Nanobody Recognition of a Two-Helix Surface on a Bacterial Coiled-Coil Protein

The target is a coiled coil domain-containing protein from Pseudomonadota, and the binder is a nanobody. The site is made of two neighbouring helical stretches. Oily residues (I8, A9, L58, V62, A63) lie among charged ones (R4, E5, K12, E13, D16), with the polar N55 and Q20 close by and M1 at the chain's start. The chemical problem is to cover the oily patches without burying a charge badly, and to meet the charged residues with suitable partners.

Every structure here is modelled, and every reported effect rests on a structure prediction model's score for the interface; nothing was measured. Residues are numbered sequentially along each chain as shown, not by an antibody scheme. Each round changes the current lead, the best-scoring design so far.

Target: MSRREEIIARLKEQLDHLNQQIDVLEAKAQQASGEAKQQYAARIAQLKEMARPANEKLGELVAAGEDRWQKIEAETEKVYKAFVHSYNYFKSQLK

Starting nanobody: DVQLQASGGGSVQAGGSLRLSCVASQNLKINSLLGWYRQVPGSQRERVALIYGSAISYAGSVEGRFTISRDNAKNSIYLQMNNLKPEDSAVYYCRADEGGDYWGQGTQVTVSS

Round 1. The swap is S32V, in CDR1. It scores level with the starting design, which stays the current lead. S32 makes only slight contact with the target's K12, and V32 does the same. Trading a small polar side chain for a small oily one probably matters little where the target is hardly touched.

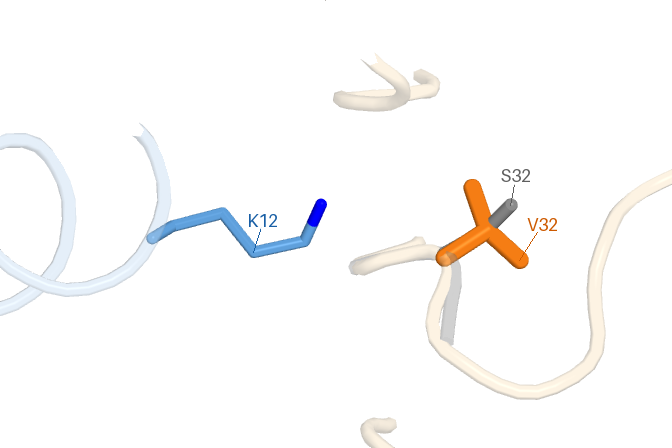
S32V beside the target's K12, with the old side chain in gray, the new one in orange and the target in blue. In every panel, a dashed line is a polar contact in that particular model; only those that persist from model to model count as bonds in the text.

Round 2. Three swaps come together: L33S in CDR1, S57D in CDR2 and G99R in CDR3. The trio scores far below the current lead, which is kept. In the lead, L33 packs against the target's K12, S57 hydrogen-bonds to the backbone of V62 and packs on A63, and the backbone of G99 hydrogen-bonds to D16. The model finds no placement of the variant it can trust, so its new contacts cannot be read. L33S may cost oily contact, but the three effects cannot be separated.

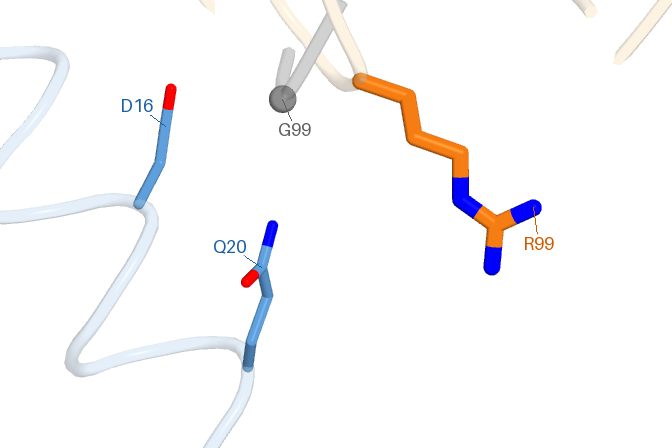
G99R near the target's D16 and Q20, with the variant laid onto the earlier design's pose.

Round 3. The swap is I56T, in CDR2. Its score is practically unchanged, and the lead stays as it was. I56 sits at the margin of the interface, lightly touching the target's V62 and A63, and T56 touches the same two residues just as lightly. With so little contact at stake, the loss of oily surface is probably cheap.

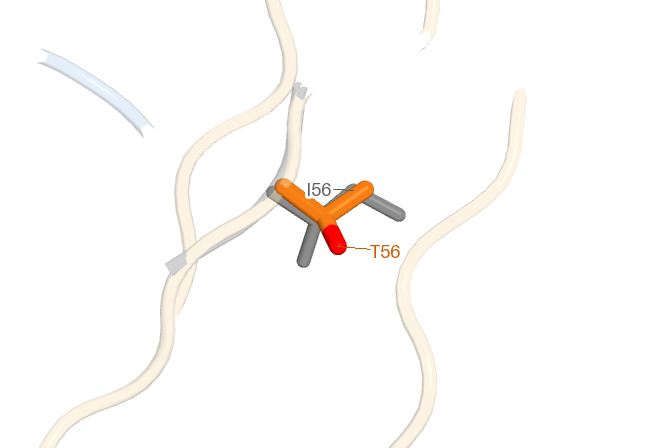
I56T in CDR2, with no target residue close enough to be drawn.

Round 4. The swap is D97I, in CDR3. It outperforms the lead in silico and becomes the current lead. D97 forms a salt bridge with the target's K12 but also sits near D16, which carries the same negative charge. I97 gives up the salt bridge, packs on A9 and K12, and keeps the backbone hydrogen bond to K12. Elsewhere, the binder's Y37 now packs on M1 and E5 and hydrogen-bonds to E5. The likely gain is oily contact in place of a charge with mixed surroundings.

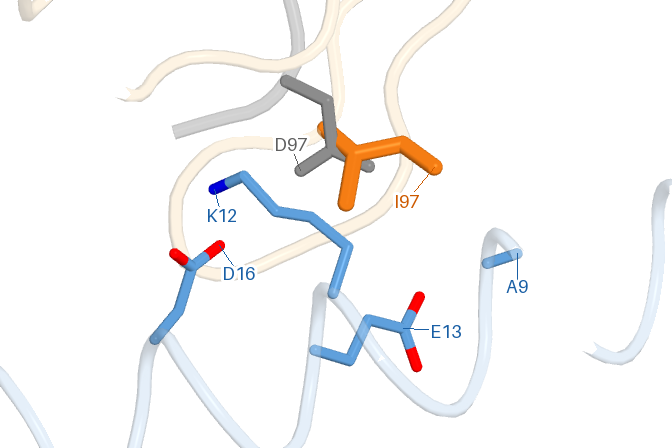
D97I among the target's A9, K12, E13 and D16.

Round 5. The swap is Y52W, in CDR2. Predicted affinity increases, and the variant is the new current lead. Y52 packs on the target's K12, L58 and V62 and hydrogen-bonds to N55. W52 loses that hydrogen bond but spreads over K12, N55, L58, G59 and V62. In CDR3, the backbone of D101 also gains a hydrogen bond to E13. The larger aromatic surface plausibly outweighs the lost polar contact.

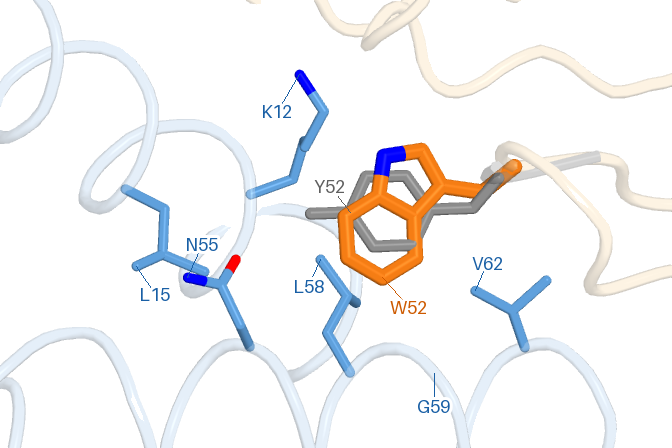
Y52W over the target's K12, L15, N55, L58, G59 and V62.

Round 6. Three neighbouring CDR3 swaps are made: G99T, G100E and D101G. Together they underperform badly in silico, so the lead is unchanged. The backbone hydrogen bonds from G99 to the target's D16 and from D101 to E13 both disappear. E100 packs on M1, where G100 had only grazed E13. Other contacts go too: L33 with L58, Y37 with M1, and L50 with V62. The losses reach well beyond the edited loop, and no single swap can be blamed from this round.

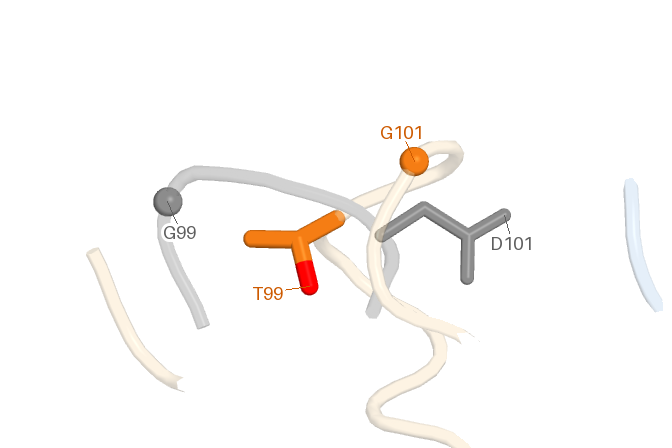
G99T and D101G, with the old binder laid onto the new pose and no target residue close enough to be drawn.

Round 7. The swaps are L33E in CDR1 with I97V and D101P in CDR3. The combination scores far below the lead, which carries on. Beforehand, L33 packs on the target's I8, K12, L58 and V62; I97 packs on A9 and K12, with a backbone hydrogen bond to K12; and the backbone of D101 hydrogen-bonds to E13. No reliable pose is predicted for the variant. A negative charge at 33, facing mostly oily residues, is a plausible contributor, though the round does not isolate it.

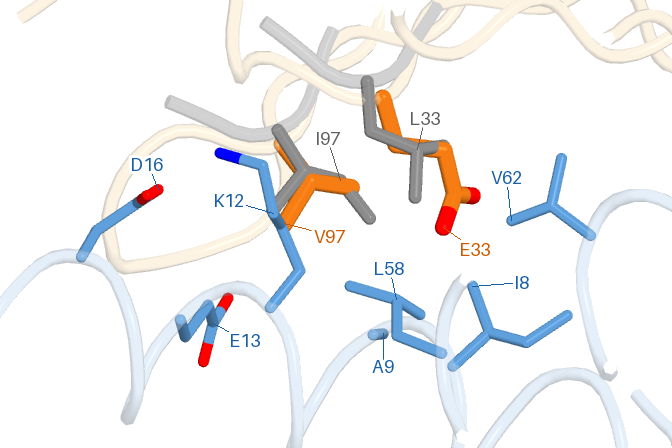
L33E and I97V near the target's I8, A9, K12, E13, D16, L58 and V62, with the variant laid onto the earlier design's pose.

Round 8. L50Y in CDR2 is joined by G99I and G100R in CDR3. Predicted affinity decreases sharply, and the lead holds its place. L50 packs on the target's V62, the backbone of G99 hydrogen-bonds to D16, and G100 only brushes E13. Again the variant's pose is too uncertain to interpret. All three swaps add bulk, which may be hard to fit, but which of them does the harm is open.

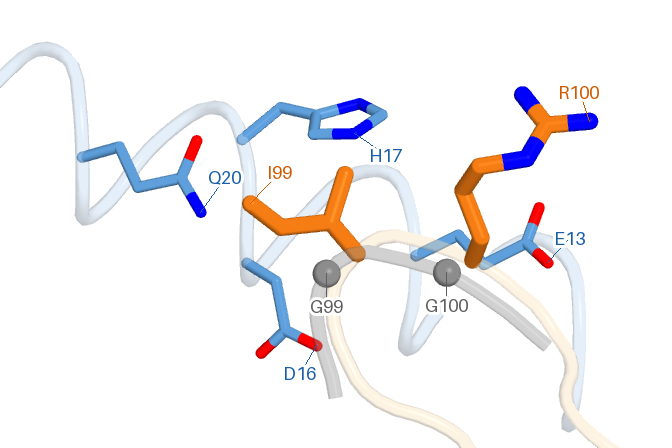
G99I and G100R near the target's D16, E13, H17 and Q20, with the variant laid onto the earlier design's pose.

Round 9. The swap is D101G alone, in CDR3. It scores far below the lead, which remains in place. D101 has a backbone hydrogen bond to the target's E13, although its negative side chain lies close to that residue's like charge. G101 makes no lasting contact. L33 also loses its packing on K12 and L58, and Y37 its packing on M1. These contacts show how much is lost, but not why one small swap should disturb so much.

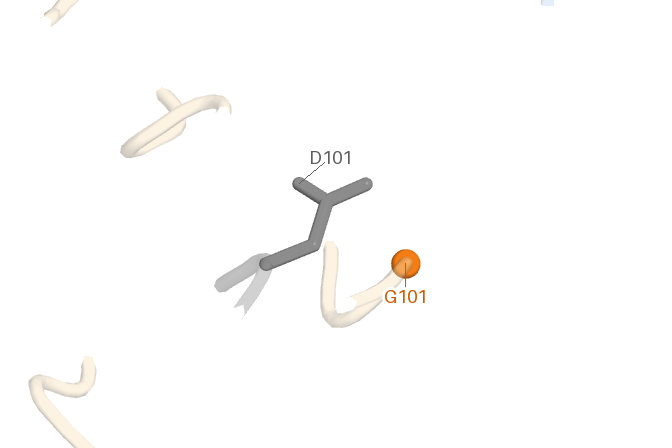
D101G, with the old binder laid onto the new pose and no target residue close enough to be drawn.

Round 10. A55I and I56T in CDR2 are combined with D101G in CDR3. The result is far worse by predicted score, and the lead is retained. I55 reaches more of the target than A55 did, packing on G59, V62 and A63 rather than V62 alone. T56 and G101 make no steady contact. The binder's E98 gains packing on K12, while L33 loses I8, Y37 loses M1, and I97 loses its backbone hydrogen bond to K12. D101G was already very harmful alone, so it may account for much of the fall; the effect of A55I stays hidden.

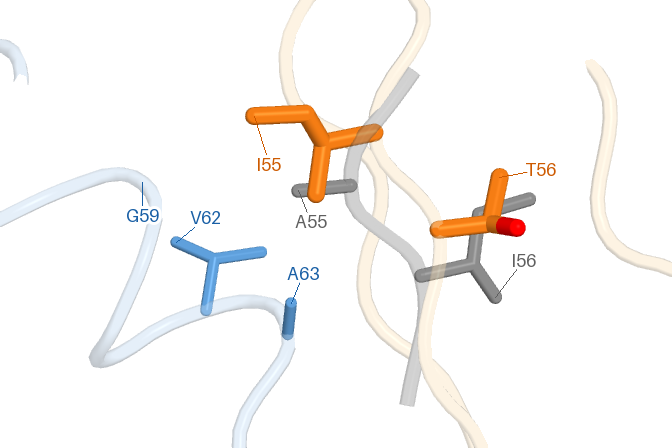
A55I and I56T beside the target's G59, V62 and A63.

Round 11. The swap is I97K, in CDR3. It drops far below the lead, which does not change. K97 keeps the packing on the target's A9 and K12 and the backbone hydrogen bond to K12, and it adds packing and a salt bridge to E13. W52 also gains packing on L15. Yet L33 loses I8 and L58, and Y37 loses its packing on E5. A positive side chain next to the positively charged K12 is probably a poor exchange for an oily one, even with a new salt bridge.

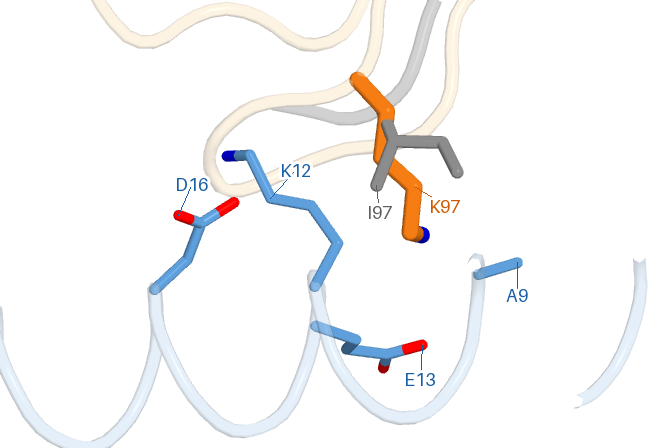
I97K among the target's A9, K12, E13 and D16.

Round 12. The swap is S32A, in CDR1. The score barely moves, and the lead is kept. Like S32, A32 only skims the target's K12. Removing the hydroxyl group appears to cost nothing noticeable, which fits a position at the edge of the contact.

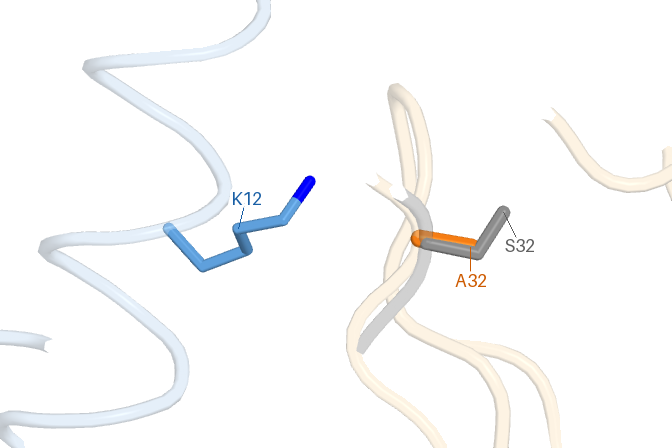
S32A beside the target's K12.

Round 13. The swaps are G53L and S57G in CDR2 and G99L in CDR3. The trio scores above the lead and replaces it. L53 makes no steady contact with the target, just as G53 made none. G57 loses the side-chain hydrogen bond to the backbone of V62 and now only lightly touches V62 and A63. L99 keeps the backbone hydrogen bond to D16 and adds packing on D16 and Q20. Meanwhile E98 loses its salt bridge with K12 and its closeness to the like-charged D16, and D101 loses its backbone hydrogen bond to E13. The added packing at 99 may help, but the gain belongs to the three swaps jointly.

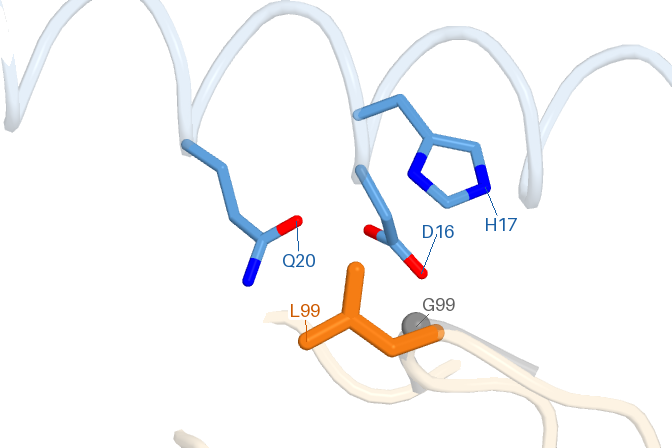
G99L near the target's D16, H17 and Q20.

Round 14. The swap is L50P, in CDR2. It performs on a par with the lead, which stays. P50 still packs on the target's V62, as L50 does. The binder's R47 gains hydrogen bonds to the backbone of L61 and V62, while L33 loses its packing on L58. Proline is compact and nonpolar, so it can plausibly stand in for leucine here.

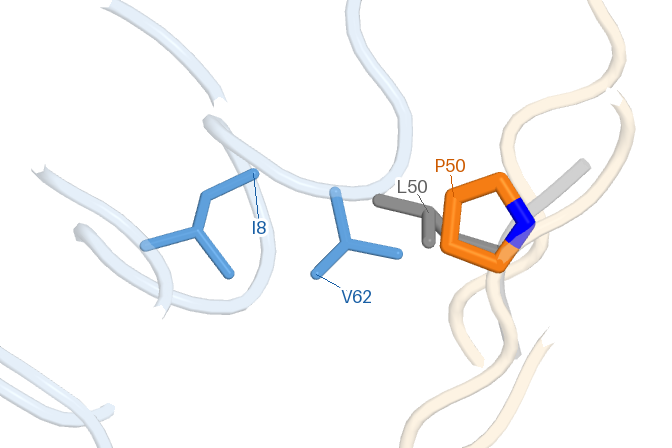
L50P near the target's I8 and V62.

Round 15. W52Y in CDR2 is tried with L99P and D101E in CDR3. The set scores below the lead, which is kept. Y52 recovers the hydrogen bond to the target's N55 and packs on K12, L58 and V62, but no longer on N55 or G59. P99 loses the backbone hydrogen bond to D16 and only lightly touches D16 and Q20. E101 has no steady contact, although E98 gains a backbone hydrogen bond to K12. The smaller aromatic ring at 52 may contribute, in line with round 5, but the shares are not separable.

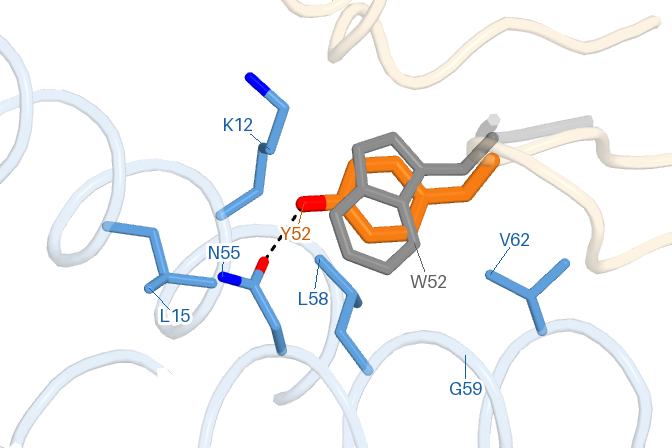
W52Y over the target's K12, L15, N55, L58, G59 and V62.

Round 16. The swap is R95G, in CDR3. Predicted affinity decreases greatly, and the lead remains. R95 forms a salt bridge with the target's E5; G95 has no side chain to replace it and makes no steady contact. R47 also leaves E5, forming a salt bridge with E66 instead, and Y37 loses its packing on M1. E98 gains a salt bridge with K12. The likeliest cause is the lost positive charge opposite E5.

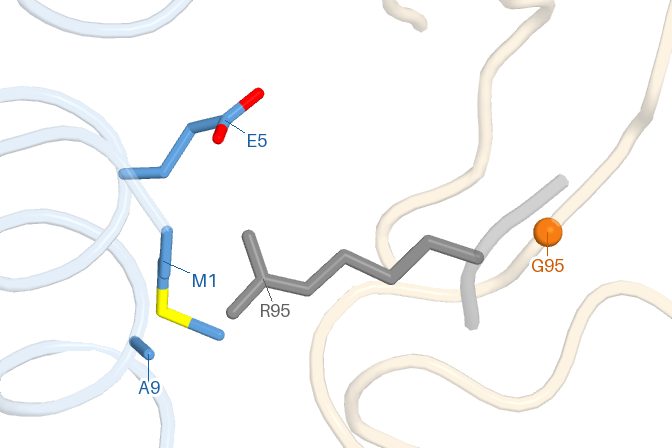
R95G near the target's M1, E5 and A9.

Round 17. The swap is L50Y alone, in CDR2. It falls far below the lead, which is unchanged. L50 packs on the target's V62, whereas the variant is predicted to sit elsewhere on the target, with Y50 just touching V79. Leucine and proline both serve at this position, so the larger tyrosine is probably too bulky for the original arrangement.

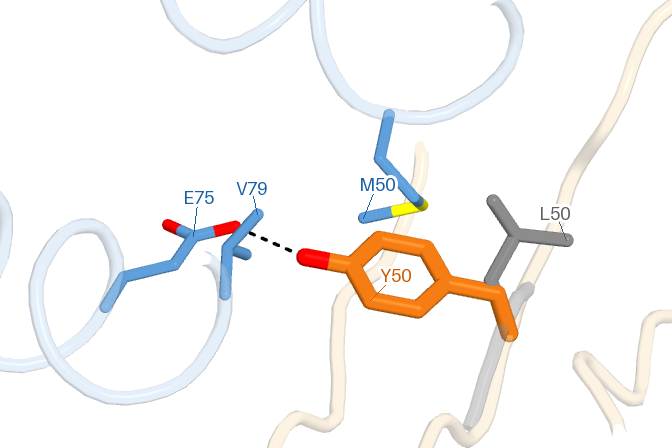
L50Y near the target's M50, E75 and V79, with the old binder laid onto the new pose.

Round 18. The swap is L99G, in CDR3. It scores about even with the lead, which is retained. G99 keeps the backbone hydrogen bond to the target's D16 but loses the packing on D16 and Q20. That packing therefore seems to add little in this design. The improvement in round 13 may owe more to G53L, S57G or both, although neither was tested alone.

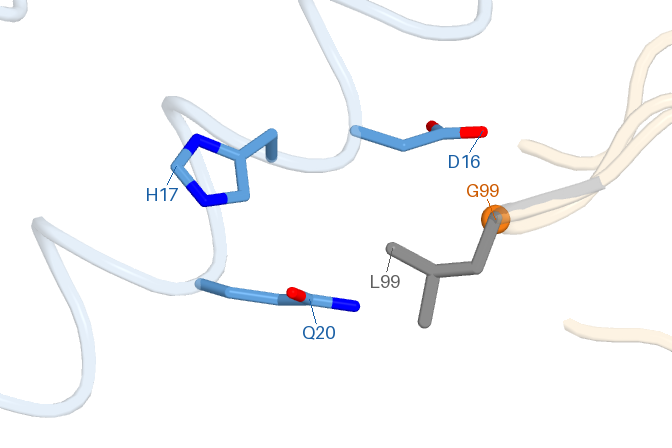
L99G near the target's D16, H17 and Q20.

The best design overall is the one from round 13. It carries D97I, Y52W, G53L, S57G and G99L, and it scores far above the starting nanobody.

Final nanobody: DVQLQASGGGSVQAGGSLRLSCVASQNLKINSLLGWYRQVPGSQRERVALIWLSAIGYAGSVEGRFTISRDNAKNSIYLQMNNLKPEDSAVYYCRAIELGDYWGQGTQVTVSS

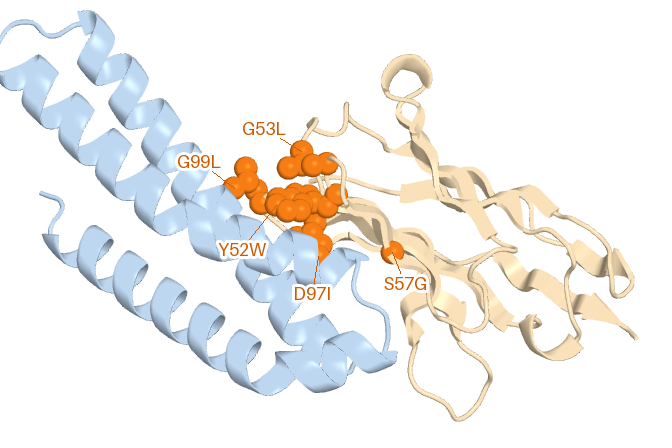
The whole final complex, with the target in pale blue, the binder in pale orange and the side chains that differ from the start as orange spheres.

What this target wants from a binder, as far as the predictions go, is oily and aromatic surface at the centre with well-placed charge at the edge. Position 97 favors isoleucine, which packs on the target's A9 and K12; aspartate and lysine both score lower there, despite their salt bridges. Position 52 favors a broad aromatic side chain, and tryptophan scores above tyrosine across K12, N55, L58 and G59. L33 packs on I8, K12 and L58, so an oily residue looks suitable, but its replacements were tried only alongside other swaps. Position 50 accepts leucine or proline against V62, while tyrosine is best avoided.

At the charged edge, the predictions favor arginine at 95 to pair with E5, and glycine there is costly. R47 also pairs with E5 in the final design, though it was never changed. D101 is worth keeping: glycine is very harmful there, for reasons the contacts do not settle, and glutamate and proline appeared only in losing combinations. At 99, glycine and leucine score alike, and both keep the backbone hydrogen bond to D16; the other residues tried there came only in mixed sets that scored poorly.

Positions 32 and 56 tolerate small changes at little cost or benefit. G53L and S57G belong to an improving set, but their separate values are unknown. The broader lesson is that a new contact is not a gain in itself: I97K adds a salt bridge and still scores far lower, while Y52W gives up a hydrogen bond and scores higher.